# A helical minibinder against a fungal cupin domain

An isoleucine sat on a loop of our target, with side chains from the binder's second helix gathered around it. The target was an (S)-ureidoglycine aminohydrolase cupin domain-containing protein from leotiomyceta, and the binder had 67 residues. Every structure and binding effect described here was computed, and none was measured.

The target sequence: MGSILSRVSSNSKNTTTTAKEAKMAPVGMTYYEKAQSTFKPPLIANENAFLGDISSSEKNDADKPISCGLYRLEKGTPLVYEYTYHEMKIILEGEFEISDETGQKVTAKPGDVFYFPKGAKITFTTPSYGLAFYTGQRKEGAA

The starting binder: SAAEEARAAREFYRRILRLYRKTKAKGGFTAYDRQRLRFQIKNFLYTQKGATPAQRARLRRILAELQ

Predicted starting complex, target first:
Amino acid sequence: MGSILSRVSSNSKNTTTTAKEAKMAPVGMTYYEKAQSTFKPPLIANENAFLGDISSSEKNDADKPISCGLYRLEKGTPLVYEYTYHEMKIILEGEFEISDETGQKVTAKPGDVFYFPKGAKITFTTPSYGLAFYTGQRKEGAA
Amino acid sequence: SAAEEARAAREFYRRILRLYRKTKAKGGFTAYDRQRLRFQIKNFLYTQKGATPAQRARLRRILAELQ
């Protein structure tokens, strides 16, 4: 997996020379400007499947982290993936054909949202290309 | 056909082994290397109807190594 170094906020620290109580630092957010166009997920499978995490809560919650990123599939070899964690996905560009083991098959278009429960085995194909954003309950790089 | 399926599985199996050997020769596996190999091996195991028991066993052993 290719890593993207995100900008990190500096921690505040108390610098007073008195014995006064320390102040609690506010919690900052992390901003990934134009990630859809600027983050290029690396090749992860076959000739045509690209996936990479953008951000993860793992450093702040090792027990129940969430990790997000981009998944791109080009026309070609179908990708089969079995989820060992829960994941949500929204289609951003192009299209996918997405099917599960119950026989459900969906032609997915931009704006469509999917929930992939732990245990689901999913097949992804596309006649052209597809790009999706995901958030899965797992450690960074564990897909 | 069975012959076509066996040939496809053999070709895919060989591609995975080439990737594994090339990556191992670099002196170790990065997190990305492990993730890519796991994806490839699992996809083989899920899709290759013509895979032999020996091919499956070998790839499962590699998969266990990669954690």

That isoleucine was the target's I44, and its binder neighbours were Y32, Q35, R36 and F39. Further along the helix, binder Q40 met the same loop, while N43, Y46 and T47 faced a strand around target V80. The target's C-terminal tail, G141 to A143, bordered the site. Each step mutated the best design so far and was compared with it.

## The loop and the strand

We began with Q to N at position 40, and predicted binding was stronger. Glutamine had rested on target A45 and hydrogen-bonded to the backbone of N46. Asparagine did the same and added a bond to the backbone of target I44, so the shorter amide apparently suited the loop's spacing. N40 was carried forward.

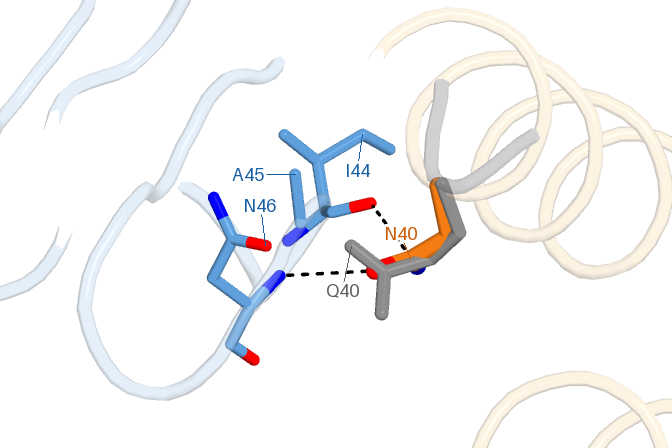
Q to N at position 40, with the old side chain in gray, the new one in orange, and target I44, A45 and N46 in blue. Dashes in these pictures mark polar contacts in a single prediction; the text goes by what most predictions agree on, which may be fewer bonds.

Next came R to K at position 38 with Y to I at position 46, a pair that underperformed badly in silico. Lysine lost the arginine's hydrogen bond to the backbone of target G141. Isoleucine still touched target E82, but gave up the tyrosine's hydrogen bond to it and its contacts with V80 and K121. Either mutation could have been responsible.

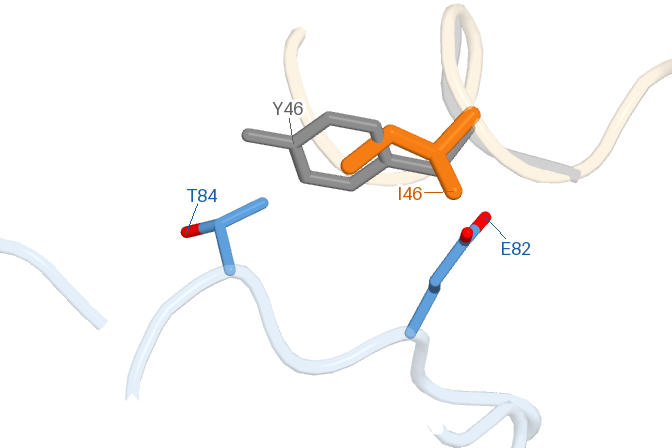
Y to I at position 46 near target E82 and T84, with the old binder laid onto the new pose.

With R to K at position 36, predicted binding was weaker. Arginine had lain against target L43 and I44, whereas lysine reached only I44. Both are positively charged, so the difference probably lay in arginine's length and broad, flat tip.

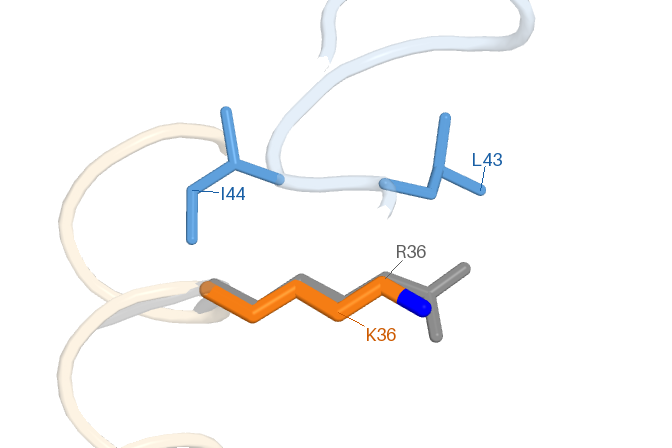
R to K at position 36, beside target L43 and I44.

Combining Q to V at position 35 with N to E at position 40 also weakened predicted binding. Valine kept the contacts with target I44 and G141. Glutamate lost the bond to the I44 backbone, perhaps because a carboxylate cannot donate a hydrogen bond, and binder Y32 slipped off I44 too. This step did not separate the two mutations.

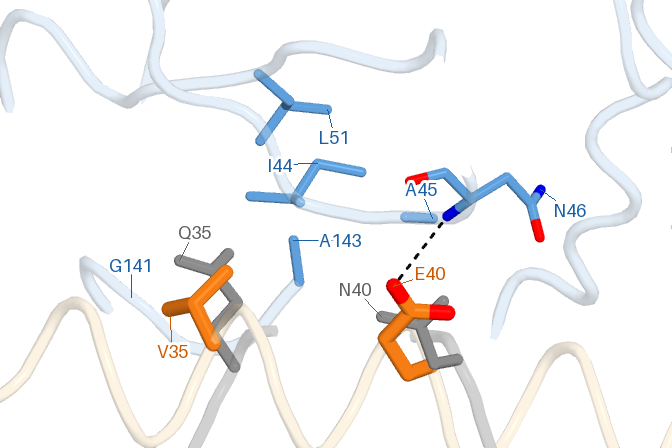
Q to V at position 35 and N to E at position 40, with target I44, A45, N46 and G141.

The variant with Y to D at position 32 and N to D at position 43 underperformed by a wide margin in silico. D32 retained target P42 but lost I44 and the backbone bond to L43. D43 only grazed target V80, whose backbone the asparagine had bonded. The whole binder shifted, loosening the contacts of its N40 and Y46.

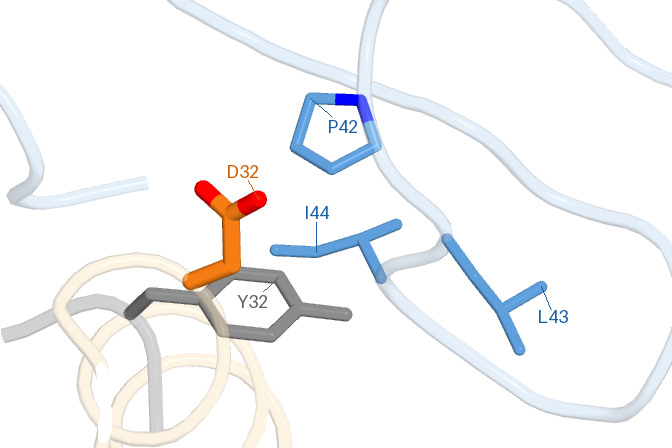
Y to D at position 32, beside target P42, L43 and I44.

K to N at position 42, together with Y to L at position 46, outperformed the best design so far in silico. Position 42 had no lasting target contact before or after. Leucine gave up target E82 but lay against V80, Y81 and K121, and binder F39 gained contact with target L51. A compact hydrophobic side chain plausibly suited this strand, although the credit could not be divided. Both mutations were kept alongside N40.

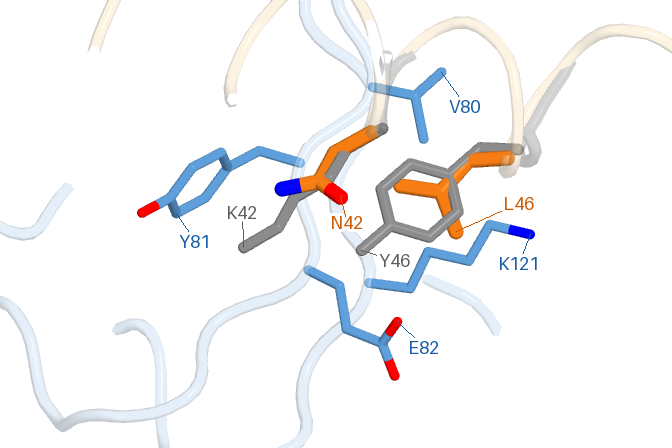
Y to L at position 46 and K to N at position 42, with target V80, Y81, E82 and K121.

## Around target I44 and the tail

R to L at position 36 gave weaker predicted binding. Like lysine, leucine held target I44 and missed L43. Elsewhere binder F39 lost target L51, and new contacts with target N46 and E82 did not compensate. Hydrophobic character alone seemed a poor substitute for arginine's reach.

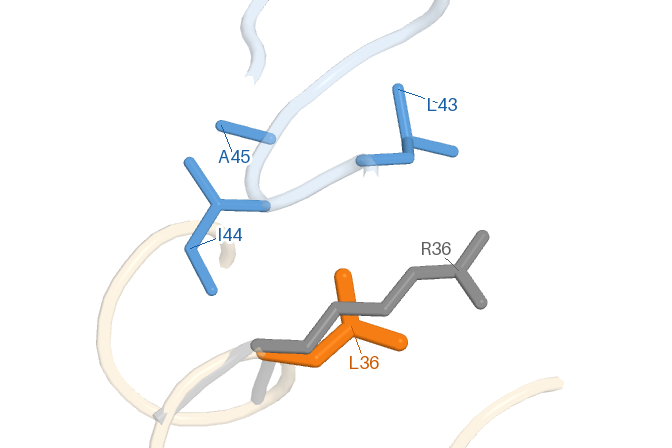
R to L at position 36, beside target L43, I44 and A45.

After F to M at position 39, predicted binding was about the same. Methionine kept target I44, Y81 and A143 while letting go of A45 and L51. A flexible nonpolar chain apparently filled enough of this space between loop, strand and tail to stand in for the ring. The best design so far kept F39.

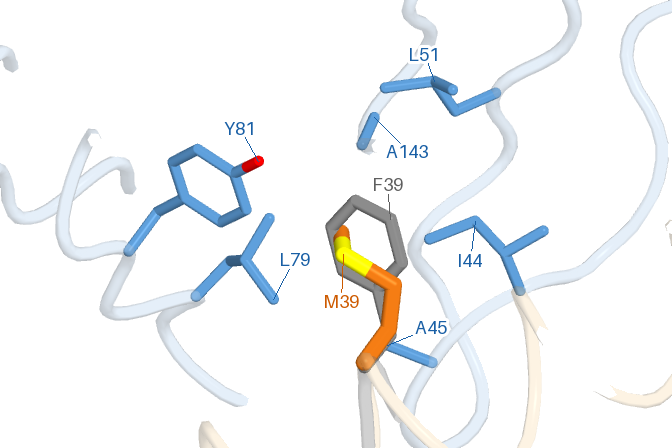
F to M at position 39, among target I44, A45, L51, L79, Y81 and A143.

Predicted binding became much weaker with R to A at position 36 and R to Q at position 38. Alanine scarcely reached target I44 and lost L43. Glutamine made no stable contact, where R38 had hydrogen-bonded to the backbone of target G141 and A143. The binder thus gave up contacts on loop and tail at once.

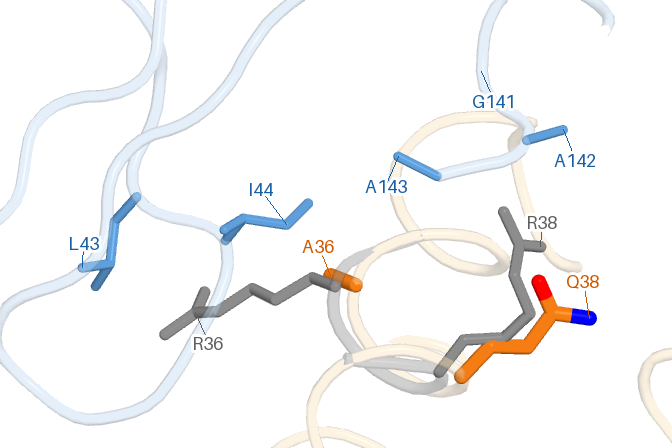
R to A at position 36 and R to Q at position 38, with target L43, I44 and G141 to A143.

## The backbone near target N46 and V80

Another step paired F to M at position 12 with N to D at position 43, and it underperformed heavily in silico. Position 12, on the first helix, only brushed target N46 in either form. Aspartate exchanged the bond to the target's V80 backbone for one to N46. That made it the likelier cause, especially as the earlier D43 variant also lost this bond, but it was never tested alone.

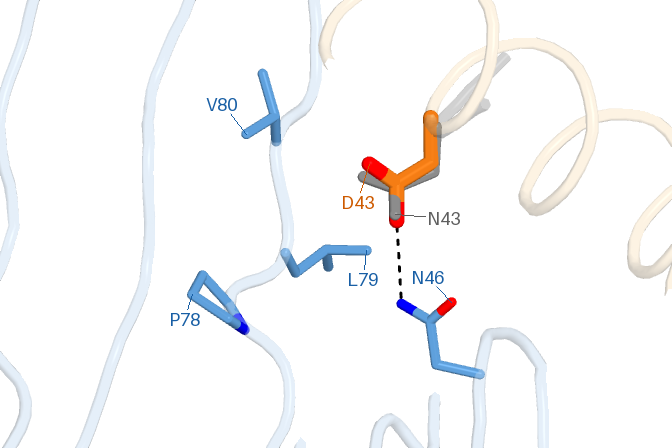
N to D at position 43, near target N46, P78, L79 and V80.

N to H at position 40 made predicted binding far weaker. Histidine preserved the contacts with target A45 and N46 but lost the bond to the I44 backbone, and binder Y32 no longer rested on target L43. The ring may have been too bulky for a spot that suited a small amide.

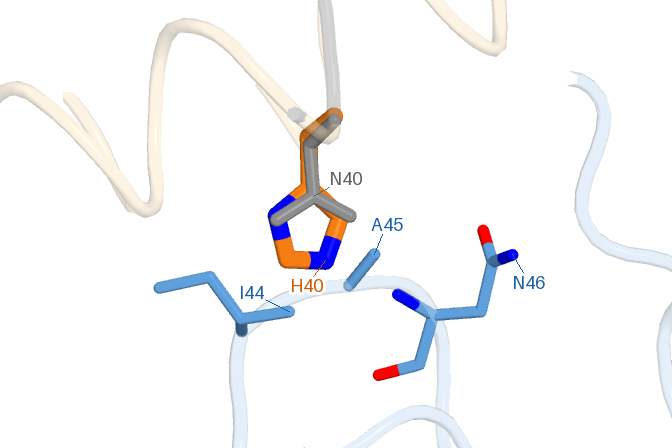
N to H at position 40, against target I44, A45 and N46.

When R to M at position 36 accompanied N to H at position 40, predicted binding was again far weaker. Methionine touched target I44 without L43. This time histidine bonded to the backbone of both target I44 and N46, so having those bonds was not enough to rescue the design.

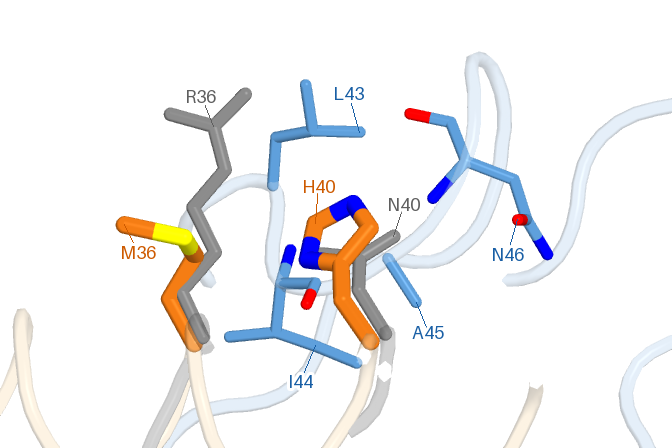
N to H at position 40 and R to M at position 36, with target L43 through N46.

## Between loop and tail, and a binder loop

Q to M at position 35 with L to V at position 46 underperformed sharply in silico. Methionine added target L51 and A143 to the glutamine's I44 and G141. Valine, shorter than leucine, kept target V80 but lost Y81 and K121. The cost could have come from thinner packing on the strand, from losing the amide at position 35, or from both.

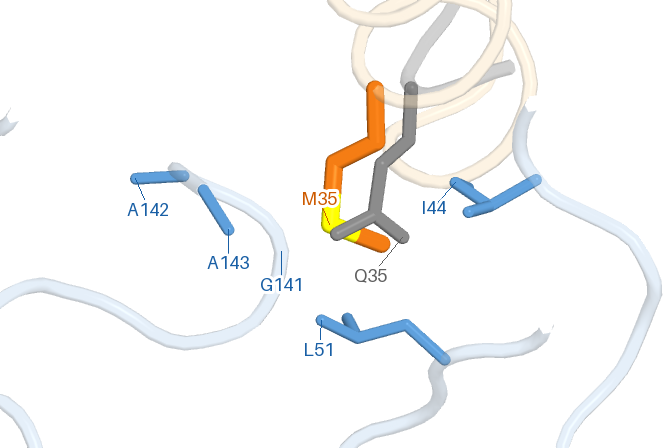
Q to M at position 35, among target I44, L51 and G141 to A143.

For Q to L at position 35 plus R to I at position 36, predicted binding was far weaker. Both original residues had leaned on target I44. The variant could not be placed reliably on the target, leaving no new contacts to interpret.

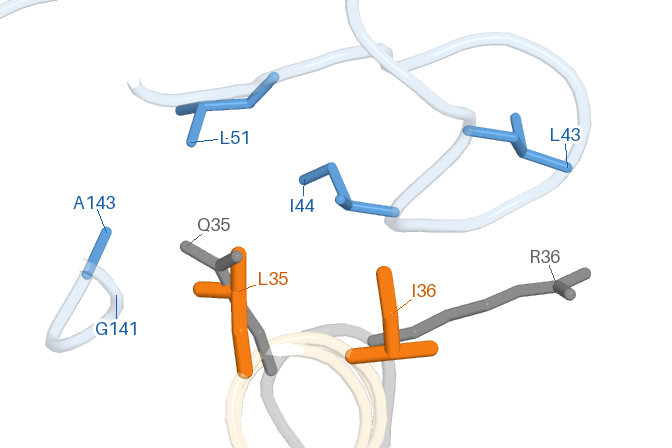
Q to L at position 35 and R to I at position 36, with target L43, I44, L51, G141 and A143.

G to P at position 28 left predicted binding essentially unchanged. Neither residue in this binder loop engaged the target consistently, and glycine stayed.

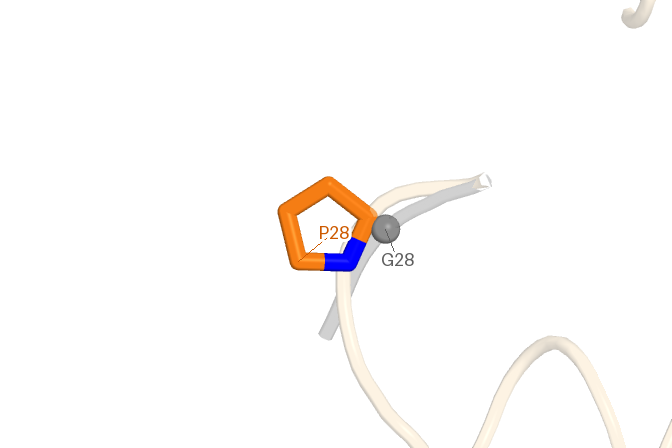
G to P at position 28, with no target residue close enough to be drawn.

Q to W at position 35 greatly underperformed in silico. Tryptophan kept target I44 and G141, added L51 and G52, and bonded to the G141 backbone. However, binder Y32 lost its packing against target L43, binder N40 its bond to target N46, and binder L46 its contact with target V80. The large ring probably made room for itself at the expense of the rest of the helix.

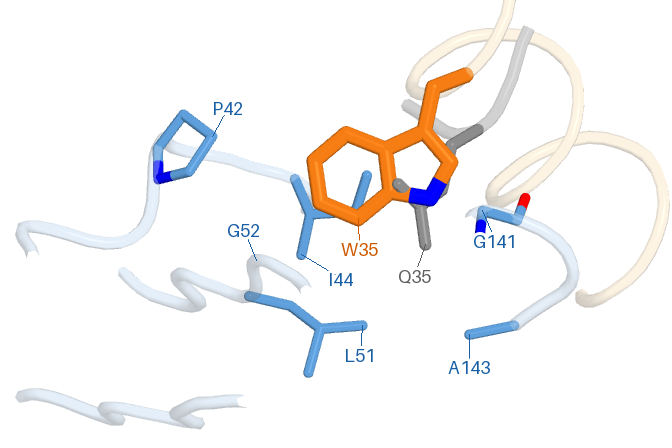
Q to W at position 35, among target P42, I44, L51, G52, G141 and A143.

## Across the centre of the site

Y to I at position 32 and F to D at position 39 together gave much weaker predicted binding. The aromatic rings had covered the target loop from P42 to A45, with binder F39 also reaching target L51, Y81 and A143. No trustworthy placement emerged for the variant. Burying a charge at position 39 would be expected to cost a lot, but there were no contacts to confirm it.

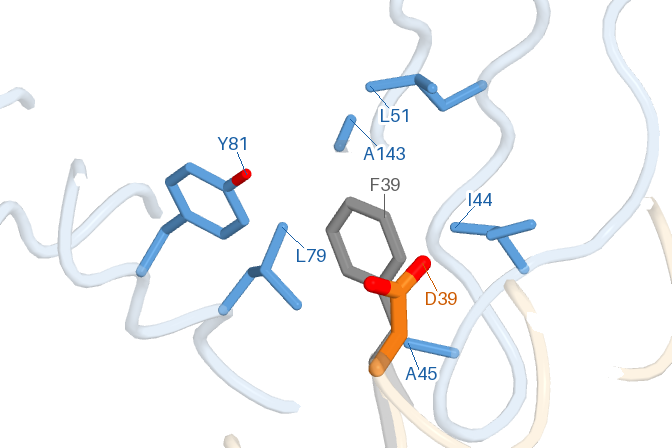
F to D at position 39, with the variant laid onto the earlier design's pose near target I44, A45, L51, L79, Y81 and A143.

With F to V at position 12 and N to T at position 40, the design underperformed severely in silico. Valine lost a marginal touch on target N46. Threonine bonded to the target's I44 backbone but missed A45 and N46, suggesting it was too short to span the loop. Binder Y32 also lost its packing against target L43.

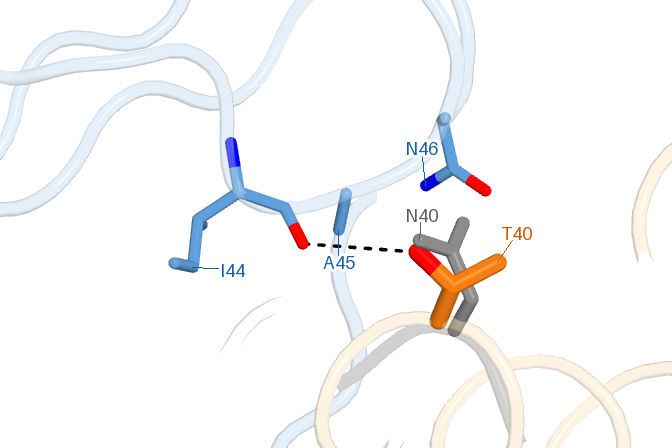
N to T at position 40, beside target I44, A45 and N46.

F to M at position 39 with N to Q at position 43 strengthened predicted binding. Methionine again met target I44, Y81 and A143. Glutamine kept the bond to the target's V80 backbone and also reached L79, although binder L46 lost target Y81 and K121. Because methionine alone had been neutral, the longer amide was the likely source of the gain, perhaps in concert with it. Both mutations were kept.

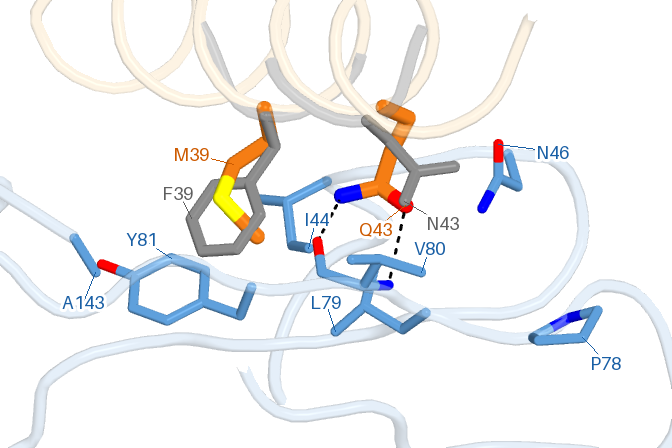
F to M at position 39 and N to Q at position 43, with target I44, L79, V80, Y81 and A143.

## What this target wants from a binder

The best design overall carried M39, N40, N42, Q43 and L46. It far outperformed the starting binder in silico, and its interface was modelled with confidence.

Its sequence: SAAEEARAAREFYRRILRLYRKTKAKGGFTAYDRQRLRMNINQFLLTQKGATPAQRARLRRILAELQ

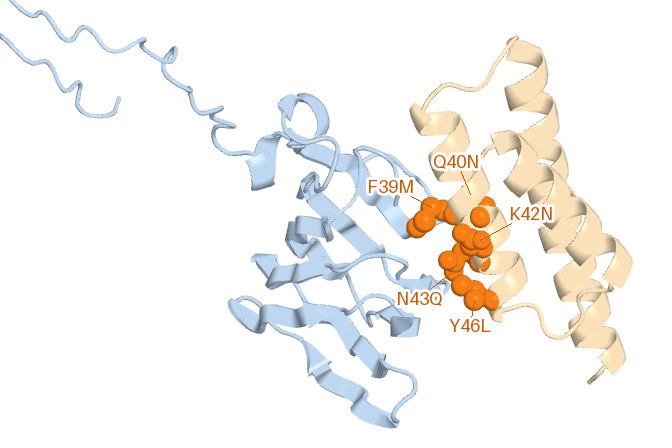
The whole final complex, with the target in pale blue, the binder in pale orange, and side chains that differ from the start as orange spheres.

The predictions favored a helix that surrounded target I44 and hydrogen-bonded to the exposed backbone nearby. Facing the loop, that meant binder Y32, a modest polar Q35, a long R36 and the short amide of N40. Facing the tail, it meant R38, although positions 32 and 38 were only ever changed alongside others.

At the centre, the predictions accepted either phenylalanine or methionine at binder position 39. Along the strand they favored an amide at position 43, preferably glutamine, with leucine at 46 and the unchanged T47 resting on target V80.

They disfavored shorter side chains at binder position 36, tryptophan at 35 and histidine at 40. Paired mutations also argued, less directly, against aspartate at 32, 39 or 43, glutamate or threonine at 40, and beta-branched residues at 46. Extra local contacts were no guarantee of stronger predicted binding, and the favored side chains were those that let the helix hold loop, strand and tail together.